The target is a nuclear transport factor 2 family protein from Actinomycetes, possibly a single domain of it.

Target sequence: MADTLRPQDDRVTLVRTFYRALADRDSAALEGLVAKAFSPEVTLVLPDSLPYGGTVTGAGRLARMFGRMASSPVRVGPVGPVVTAIVDGGDRIGAQLEFDWYPPGSPHALSTGALELWTFDGDGLVREIRAYYWDTAACAALVPTTDS

Starting minibinder sequence: PTREEVLKEIEEIRKGKDTPAQLFEIALDYVHVFSQGESTAEEMREVFAKIKENGGNPPFIDAILKAALAQ

Backbone model:
């Protein structure tokens, strides 16, 4: 029966729970999800054109990063993500997001979004999250240039 | 993360080995340490200088520092 061969509902639930924990600023829930459901070798891949672009490797680093993004007294980057669509491709899940994006220390956000592609390994653990921003140029333009 | 764990991350910053994303994570970890009263403004400036020396985007890192010190 097709339902017994598709663990994708559990994976979609994981993805939705993750973004809810981010939006709720629940650092403990985020850290717990990473510990339980992410590969030790997991990567987060962020657009290279952003000042925080590139790859973060390791479940420990990701748990700290997500926890700090949820609870940091300095707002920076994406805040309050809302899932607006899920594309369930089995071992890959696309999450369409809307969020406010803050340059560091600014009270003013850009309303924008991203598609984040979640890739699961053969053990069902999260192996990669790759972020595709709607408009990286708009985000980068809000960050001061040299000597600001 | 504890102050000791973050300081170990800072000692392990390697030129060309840590991406801007990883350096951002370290910066946020140290903002947390500072917010807990476990560091001084001078120590934070030193850490953030090391982040910039190792590939952190200077105006971005400086803006985070300024925001954290204004807390």
């Amino acid at each position: 029966m097709a339902d017994t061969l598709r663990p994708q509902d559990d994976r979609v639930t994981l993805v939705r729970t993750f973004y809810r924990a981010l939006a709720d600023r629940d650092s403990a829930a985020l850290e717990g999800l990473v510990a339980k459901a992410f590969s030790p070798e997991v990567t987060l891949v962020l657009p290279d054109s952003l000042p925080y672009g590139g790859t973060v490797t390791g479940a420990g680093r990701l748990a700290r990063m997500f926890g700090r993004m949820a609870s940091s007294p300095v707002r920076v980057g994406p805040v309050g993500p809302v899932v607006t669509a899920i594309v369930d491709g089995g071992d890959r899940i696309g999450a369409q997001l809307e969020f406010d994006w803050y340059p560091p220390g600014s009270p003013h956000a850009l309303s924008t979004g991203a598609l984040e592609l979640w890739t699961f390994d053969g053990d069902g653990l999260v192996r990669e999250i790759r972020a595709y921003y709607w408009d990286t140029a708009a985000c980068a333009a809000l960050v001061p240039t040299t000597d600001s | 993360p504890t102050r000791e764990e973050v300081l170990k991350e800072i000692e392990e910053i390697r030129k060309g080995k840590d991406t801007p994303a990883q350096l951002f994570e370290i910066a946020l970890d140290y903002v947390h340490v500072f917010s807990q009263g476990e560091s001084t403004a001078e120590e934070m400036r030193e850490v953030f200088a090391k982040i910039k020396e190792n590939g952190g985007n200077p105006p971005f890192i400086d803006a985070i520092l300024k925001a954290a010190l204004a807390q």

All structures and effects on binding are computed estimates, and none has been tested by experiment.

## Mutant 1: positions 21 and 25

Binder Ala21, whose backbone hydrogen-bonds to target Gly53, goes to Met, and Glu25, salt-bridged to target Arg61 and Arg64, goes to Phe. Predicted binding is weaker than that of the starting design, which remains the current lead. Met21 reaches target Leu44, Leu46 and Val56, but the backbone bond and both salt bridges disappear. The added nonpolar contact apparently cannot replace them.

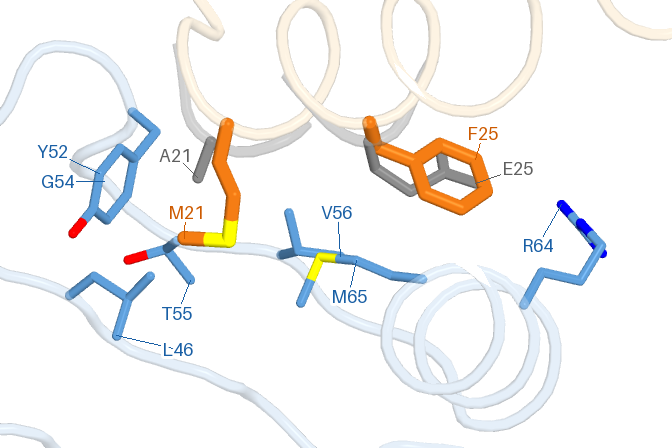
Ala21 to Met and Glu25 to Phe near target Leu46, Val56, Arg64 and Met65, with old side chains gray, new ones orange and target residues blue. These views use one predicted model apiece and draw its polar contacts as dashes; the text goes by what most predictions agree on, which may be fewer bonds.

## Mutant 2: positions 35 and 60

The mutations are Ser35 to Thr and Phe60 to Lys. Ser35 grazes target Pro73, while Phe60 nestles among target Pro51, Tyr52, Val76, Pro104 and Val143. The predicted consequence for complex formation is a large loss. No reliable binding arrangement emerges, plausibly because a charged amine is costly to bury in this hydrophobic pocket.

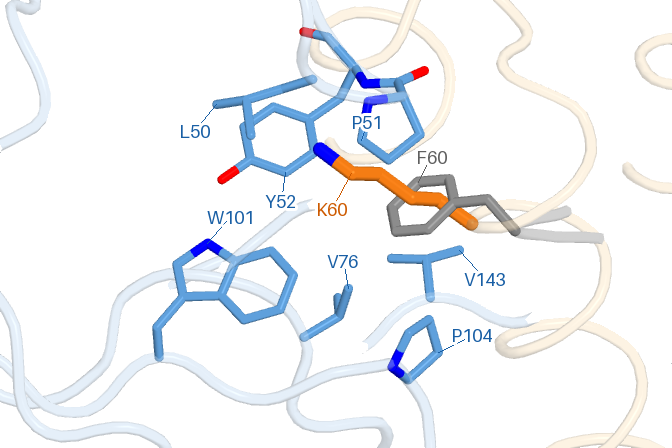
Phe60 to Lys, overlaid on the earlier pose, among target Pro51, Tyr52, Val76, Pro104 and Val143.

## Mutant 3: positions 9, 60 and 63

Glu9 to Arg replaces a salt-bridge partner of target Arg64, Phe60 to Trp enlarges the pocket residue, and Ala63 to Tyr alters a contact with target Pro104. The modeled complex is strongly destabilized. Tyr63 gains contacts, but Arg9 faces the like charges of target Arg61 and Arg64, and Trp60 loses target Tyr52, Val76 and Val143. Repulsion and poor pocket fit may both contribute.

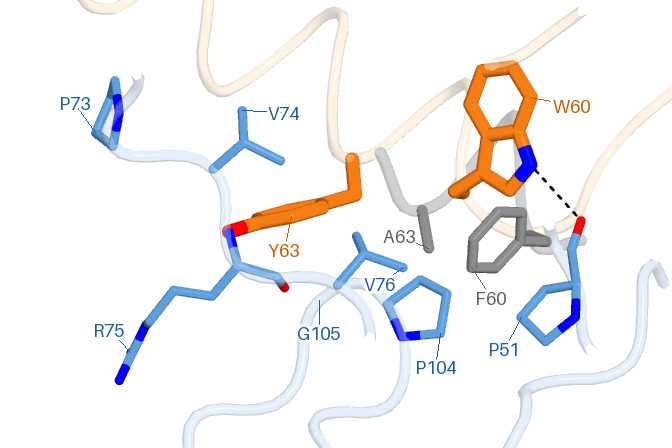
Phe60 to Trp and Ala63 to Tyr beside target Pro51, Val74, Val76 and Pro104.

## Mutant 4: positions 67 and 68

On helix 4, Ala67 goes to Ile and Ala68 to Ser. Both alanines adjoin target Val74, the second only marginally. Predicted association is weaker than in the current lead. Ile67 extends to target Pro104 and Gly105 while binder Ile64 loses that proline, suggesting that the extra bulk displaces an existing contact.

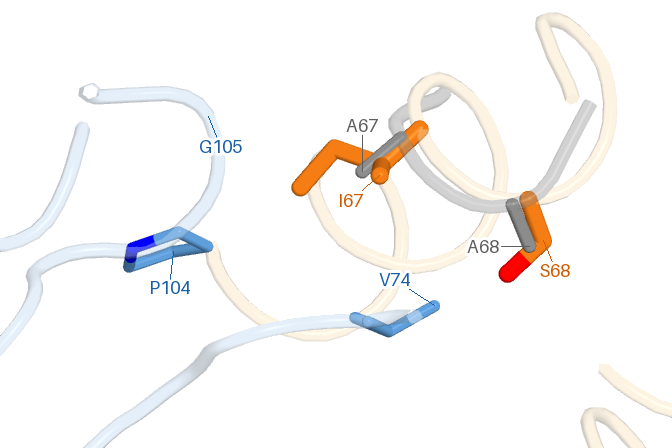
Ala67 to Ile and Ala68 to Ser with target Val74, Pro104 and Gly105.

## Mutant 5: positions 25, 28 and 57

This mutant combines Glu25 to Lys, Leu28 to Gln and Asn57 to Gln. The original residues meet target Arg61 and Arg64, Arg68, and Pro51, respectively. It is predicted to bind far worse than the current lead. Gln57 retains its contact, but Gln28 only skims the surface and Lys25 puts positive charge beside target Arg64. Trading attraction for repulsion is a likely cause.

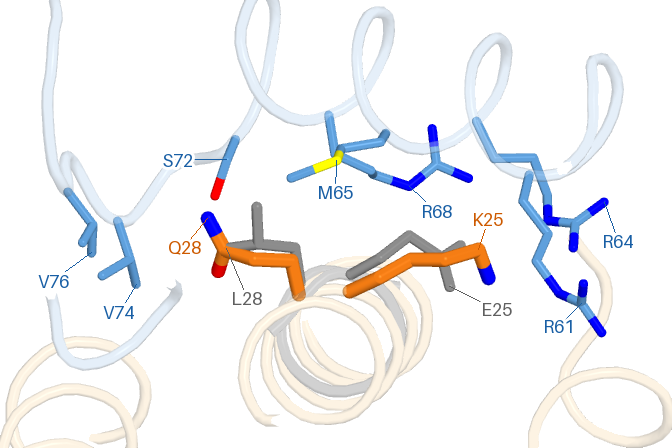
Glu25 to Lys and Leu28 to Gln facing target Arg61, Arg64 and Arg68.

## Mutant 6: positions 9, 25 and 35

Glu9 to Lys and Glu25 to Arg replace two partners of target Arg64, and Ser35 to Pro alters a glancing contact with target Pro73. Computed affinity goes down sharply, and the binder cannot be placed with confidence. Both new charges would oppose the target's arginines, and proline may also distort helix 2.

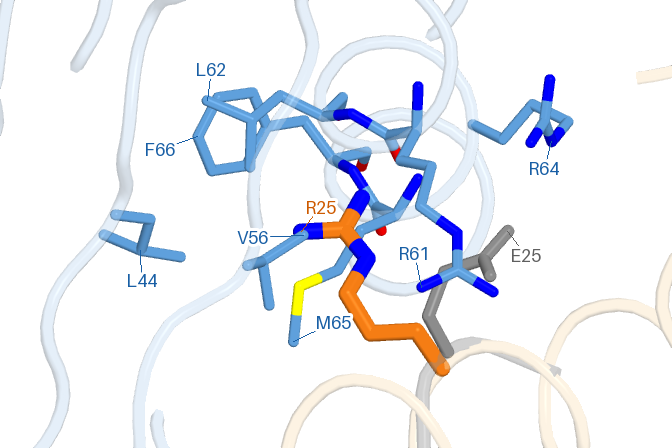
Glu25 to Arg, overlaid on the earlier pose, near target Arg61, Arg64 and Met65.

## Mutant 7: positions 21 and 60

Ala21, against target Gly53 and Gly54, becomes Ser, and Phe60, in the hydrophobic pocket, becomes Trp. Predicted binding is much weaker than that of the current lead. Ser21 preserves the backbone bond, although neighboring binder Thr19 and Pro20 lose contacts. Trp60 hydrogen-bonds to the backbone of target Pro51 but again misses Tyr52, Val76 and Val143, suggesting that the larger ring seats poorly.

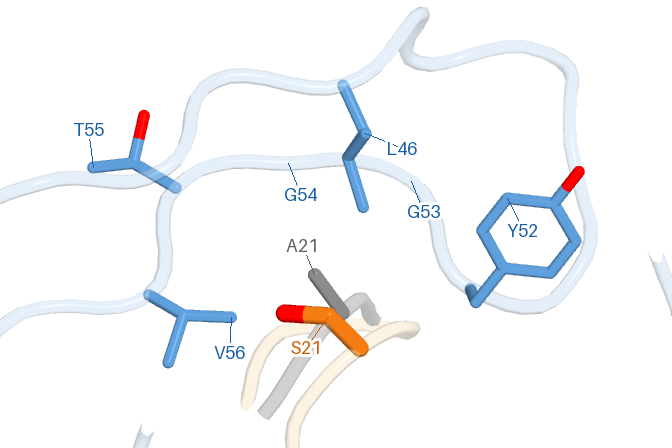
Ala21 to Ser beside target Tyr52, Gly53 and Gly54.

## Mutant 8: positions 1 and 22

Pro1, touching target Arg64, goes to Asp, and Gln22 goes to Tyr. Gln22 lies against target Val56 and Arg61 and hydrogen-bonds to the Thr57 backbone. Complex formation shows no appreciable predicted difference, so the current lead stays. Tyr22 reproduces these interactions, while Asp1 finds no lasting partner. Binder Asp18 loses its salt bridge to target Arg61, which may therefore be dispensable.

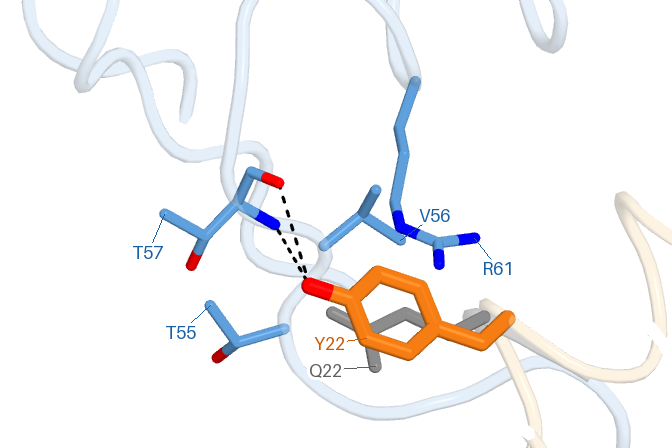
Gln22 to Tyr with target Val56, Thr57 and Arg61.

## Mutant 9: positions 22 and 64

Gln22 to Glu adds a charge beside target Arg61, and Ile64 to Leu reshapes a contact with target Pro104. The modeled complex is stabilized, and this mutant becomes the current lead. Glu22 keeps the glutamine's interactions and adds a salt bridge to target Arg61, while Leu64 spans target Pro104 and Val74. Charge complementarity, better packing or both could account for the gain.

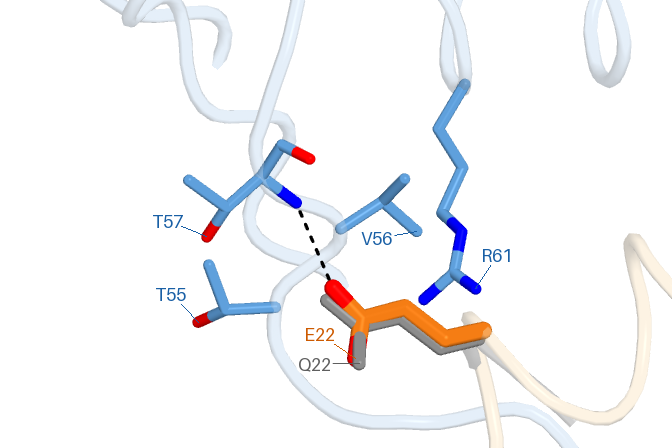
Gln22 to Glu with target Val56, Thr57 and Arg61.

## Mutant 10: positions 1, 21 and 60

The mutations are Pro1 to Leu, beside target Arg64 and Arg68; Ala21 to Phe, at target Gly53; and Phe60 to Leu, in the pocket. Predicted association is far weaker than in the current lead. Phe21 gains hydrophobic neighbors but forfeits the backbone bond, as Met21 does, suggesting that bulk prevents close approach. Leu60 no longer reaches target Tyr52 or Val143 and probably underfills the pocket.

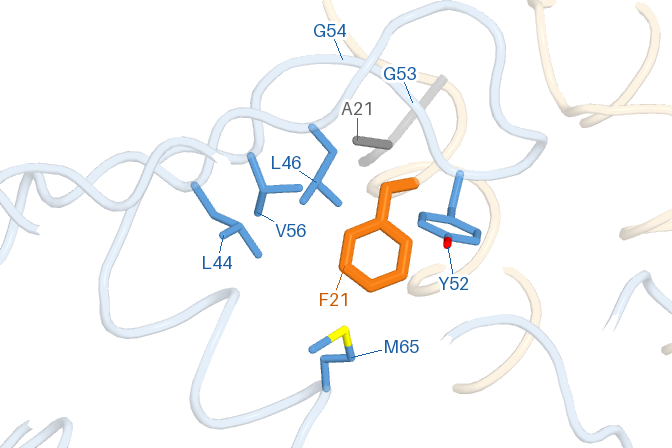
Ala21 to Phe among target Leu46, Tyr52, Val56 and Met65.

## Mutant 11: positions 20, 26 and 28

Along helix 2, Pro20 goes to Asn, Ile26 to Asp and Leu28 to Phe. Pro20 rests on target Tyr52, Ile26 brushes target Arg61, and Leu28 meets target Arg68 and Met69. This mutant is predicted to bind far worse than the current lead. Although Asp26 forms a salt bridge with target Arg61, binder Phe24 loses target Met65 and Met69, and binder Val31 loses target Pro73. The larger Phe28 may unsettle the helix's packing.

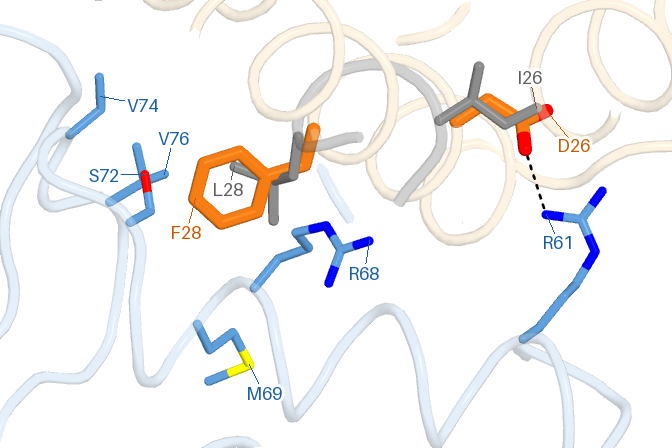
Leu28 to Phe and Ile26 to Asp near target Arg61, Met69 and Ser72.

## Mutant 12: positions 29, 60 and 63

Asp29, salt-bridged to target Arg64, becomes Glu. Phe60 in the pocket becomes Trp, and Ala63, against target Pro104 and Pro144, becomes Ile. Computed affinity falls steeply, and the model finds no dependable docking position. Because position 29 keeps its charge, crowding by the two enlarged side chains is the more plausible explanation.

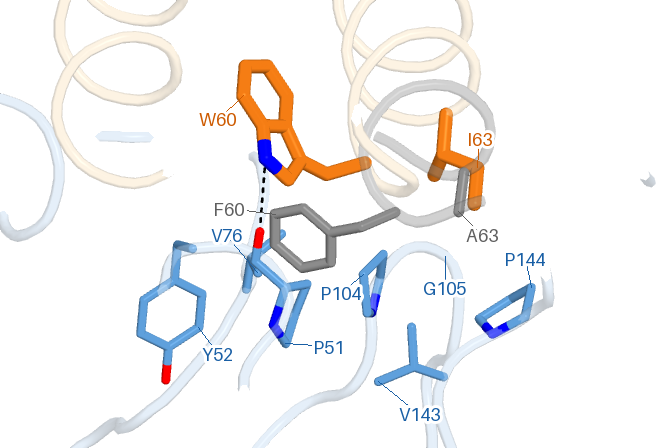
Phe60 to Trp and Ala63 to Ile near target Pro51, Tyr52, Pro104 and Pro144.

## Mutant 13: positions 29 and 64

Asp29 to Trp replaces the acid paired with target Arg64, and Leu64 to Gln changes the residue spanning target Val74 and Pro104. Predicted binding is much weaker than that of the current lead. The binder shifts, with Trp29 lying against target Arg68 and Gln64 making only faint contact. A polar amide probably suits this nonpolar patch poorly, though the tryptophan may share responsibility.

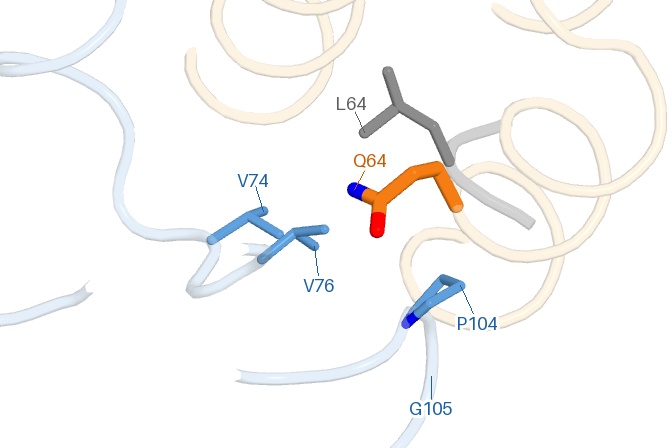
Leu64 to Gln near target Val74, Val76 and Pro104.

## Mutant 14: positions 29 and 59

Asp29, the partner of target Arg64, goes to Thr, and Pro59, against target Thr145, goes to Val. The predicted effect on complex formation is negligible, and the current lead is retained. Thr29 gives up the salt bridge, while Val59 spreads across target Pro144, Thr145 and Thr146. Either that bridge matters little or the added packing offsets it.

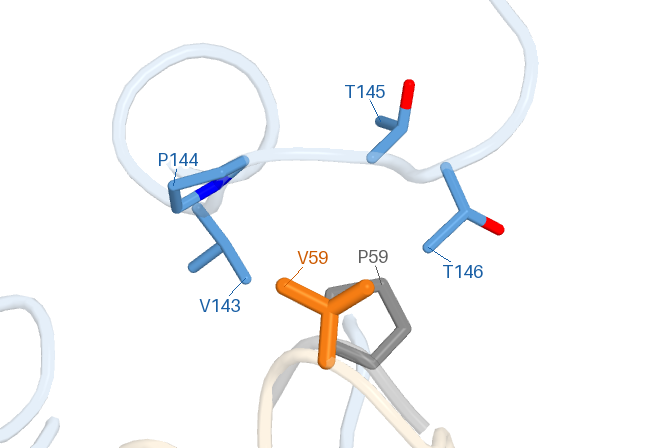
Pro59 to Val alongside target Pro144, Thr145 and Thr146.

## Mutant 15: positions 28, 57 and 58

Leu28 to Tyr is combined with Asn57 to Ala and Pro58 to Leu. Leu28 touches target Arg68 and Met69, Asn57 meets target Pro51, and Pro58 grazes target Thr146. The modeled complex is strongly destabilized. Tyr28 hydrogen-bonds to target Ser72 and the Val74 backbone, but Ala57 and Leu58 are disengaged, and binder Glu22 loses its bond to target Thr57. The new interactions seem to come at the expense of the wider fit.

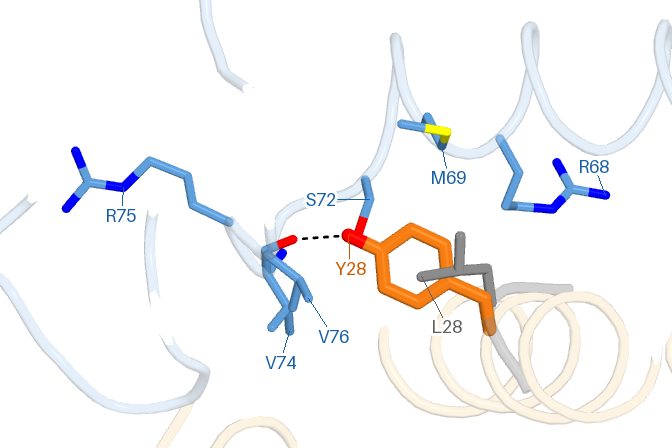
Leu28 to Tyr among target Arg68, Met69, Ser72 and Val74.

## Mutant 16: positions 18 and 61

Binder Asp18, salt-bridged to target Arg61, goes to Phe, and binder Ile61, which makes no persistent target contact, goes to Met. Predicted association is stronger, making this mutant the current lead. Phe18 lies against target Arg61, possibly in a cation–π interaction. That arginine also exchanges binder Glu22 for Glu9 as a salt-bridge partner. Met61 stays off the interface, but an indirect contribution cannot be excluded.

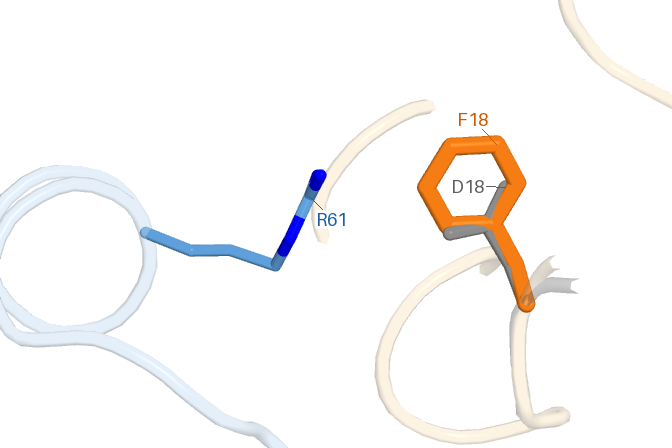
Asp18 to Phe beside target Arg61.

## Mutant 17: positions 7, 44 and 50

Leu7 goes to Glu in helix 1, and Met44 to Leu and Lys50 to Ala in helix 3. None of the three consistently touches the target. This mutant is predicted to bind better and becomes the current lead. The new side chains also stay clear, while binder Ser35 settles against target Pro73 and binder Glu9 loses its salt bridge. These contacts do not explain the gain, although a more negative binder may suit the arginine-rich site.

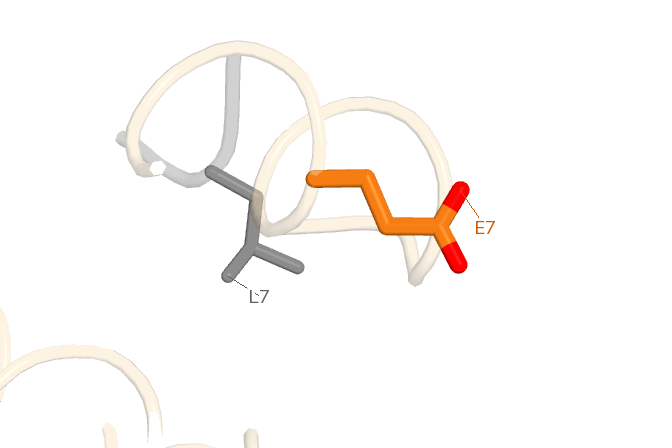
Leu7 to Glu, with the old binder overlaid on the new pose and no target residue near enough to draw.

## Mutant 18: positions 51 and 71

Ile51, away from the interface, becomes Leu, and terminal Gln71, against target Pro73, becomes Arg. Computed affinity holds steady, so neither mutation is carried forward. Leu51 remains out of contact, and Arg71 adds a hydrogen bond to the backbone of target Pro73, perhaps too exposed to contribute much.

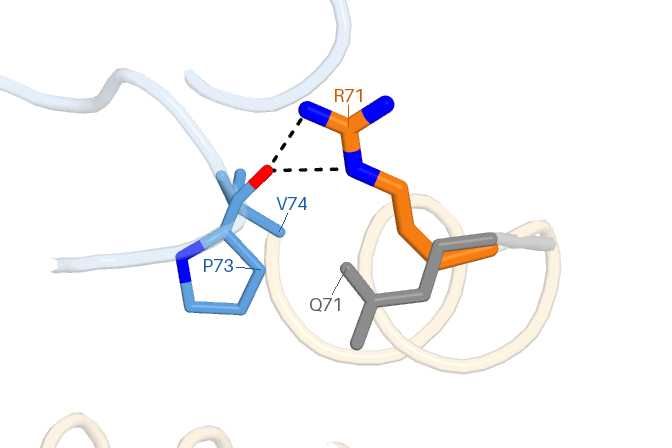
Gln71 to Arg beside target Pro73 and Val74.

## What the predictions favor

Mutant 17 is the best design overall, with a confidently modeled interface and far better predicted binding than the start. It carries Leu7 to Glu, Asp18 to Phe, Gln22 to Glu, Met44 to Leu, Lys50 to Ala, Ile61 to Met and Ile64 to Leu.

Final sequence: PTREEVEKEIEEIRKGKFTPAELFEIALDYVHVFSQGESTAEELREVFAAIKENGGNPPFMDALLKAALAQ

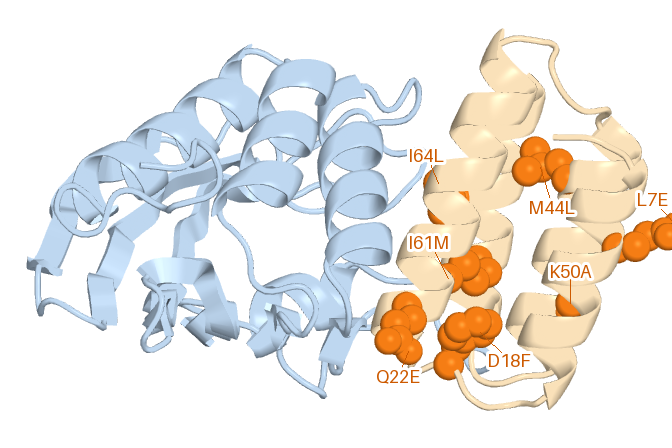
The final complex, with the target pale blue, the binder pale orange and side chains that differ from the start as orange spheres.

Because every mutant combines mutations, individual preferences are inferences. On binder helix 2, the predictions favor a small Ala21, whose backbone can reach target Gly53, and an acidic Glu25 between target Arg61 and Arg64. Target Arg61 also accommodates aromatic Phe18 and the side chain of Glu22, which hydrogen-bonds to the target's Thr57 backbone. Binder Phe24, never varied, covers target Tyr52, Met65 and Val76.

On helix 4, they favor Phe60 in the hydrophobic pocket, nonpolar Leu64 across target Val74 and Pro104, and alanines at 63 and 67. Binder positions 22, 29, 59 and 71 appear more tolerant.

The predictions disfavor positive charge at binder positions 9 and 25, bulk at 21, 63 and 67, a polar residue at 64, and every tested replacement for Leu28 or Phe60. Added contacts appear to be of little value when they disturb the backbone pairing or the fit of the pocket.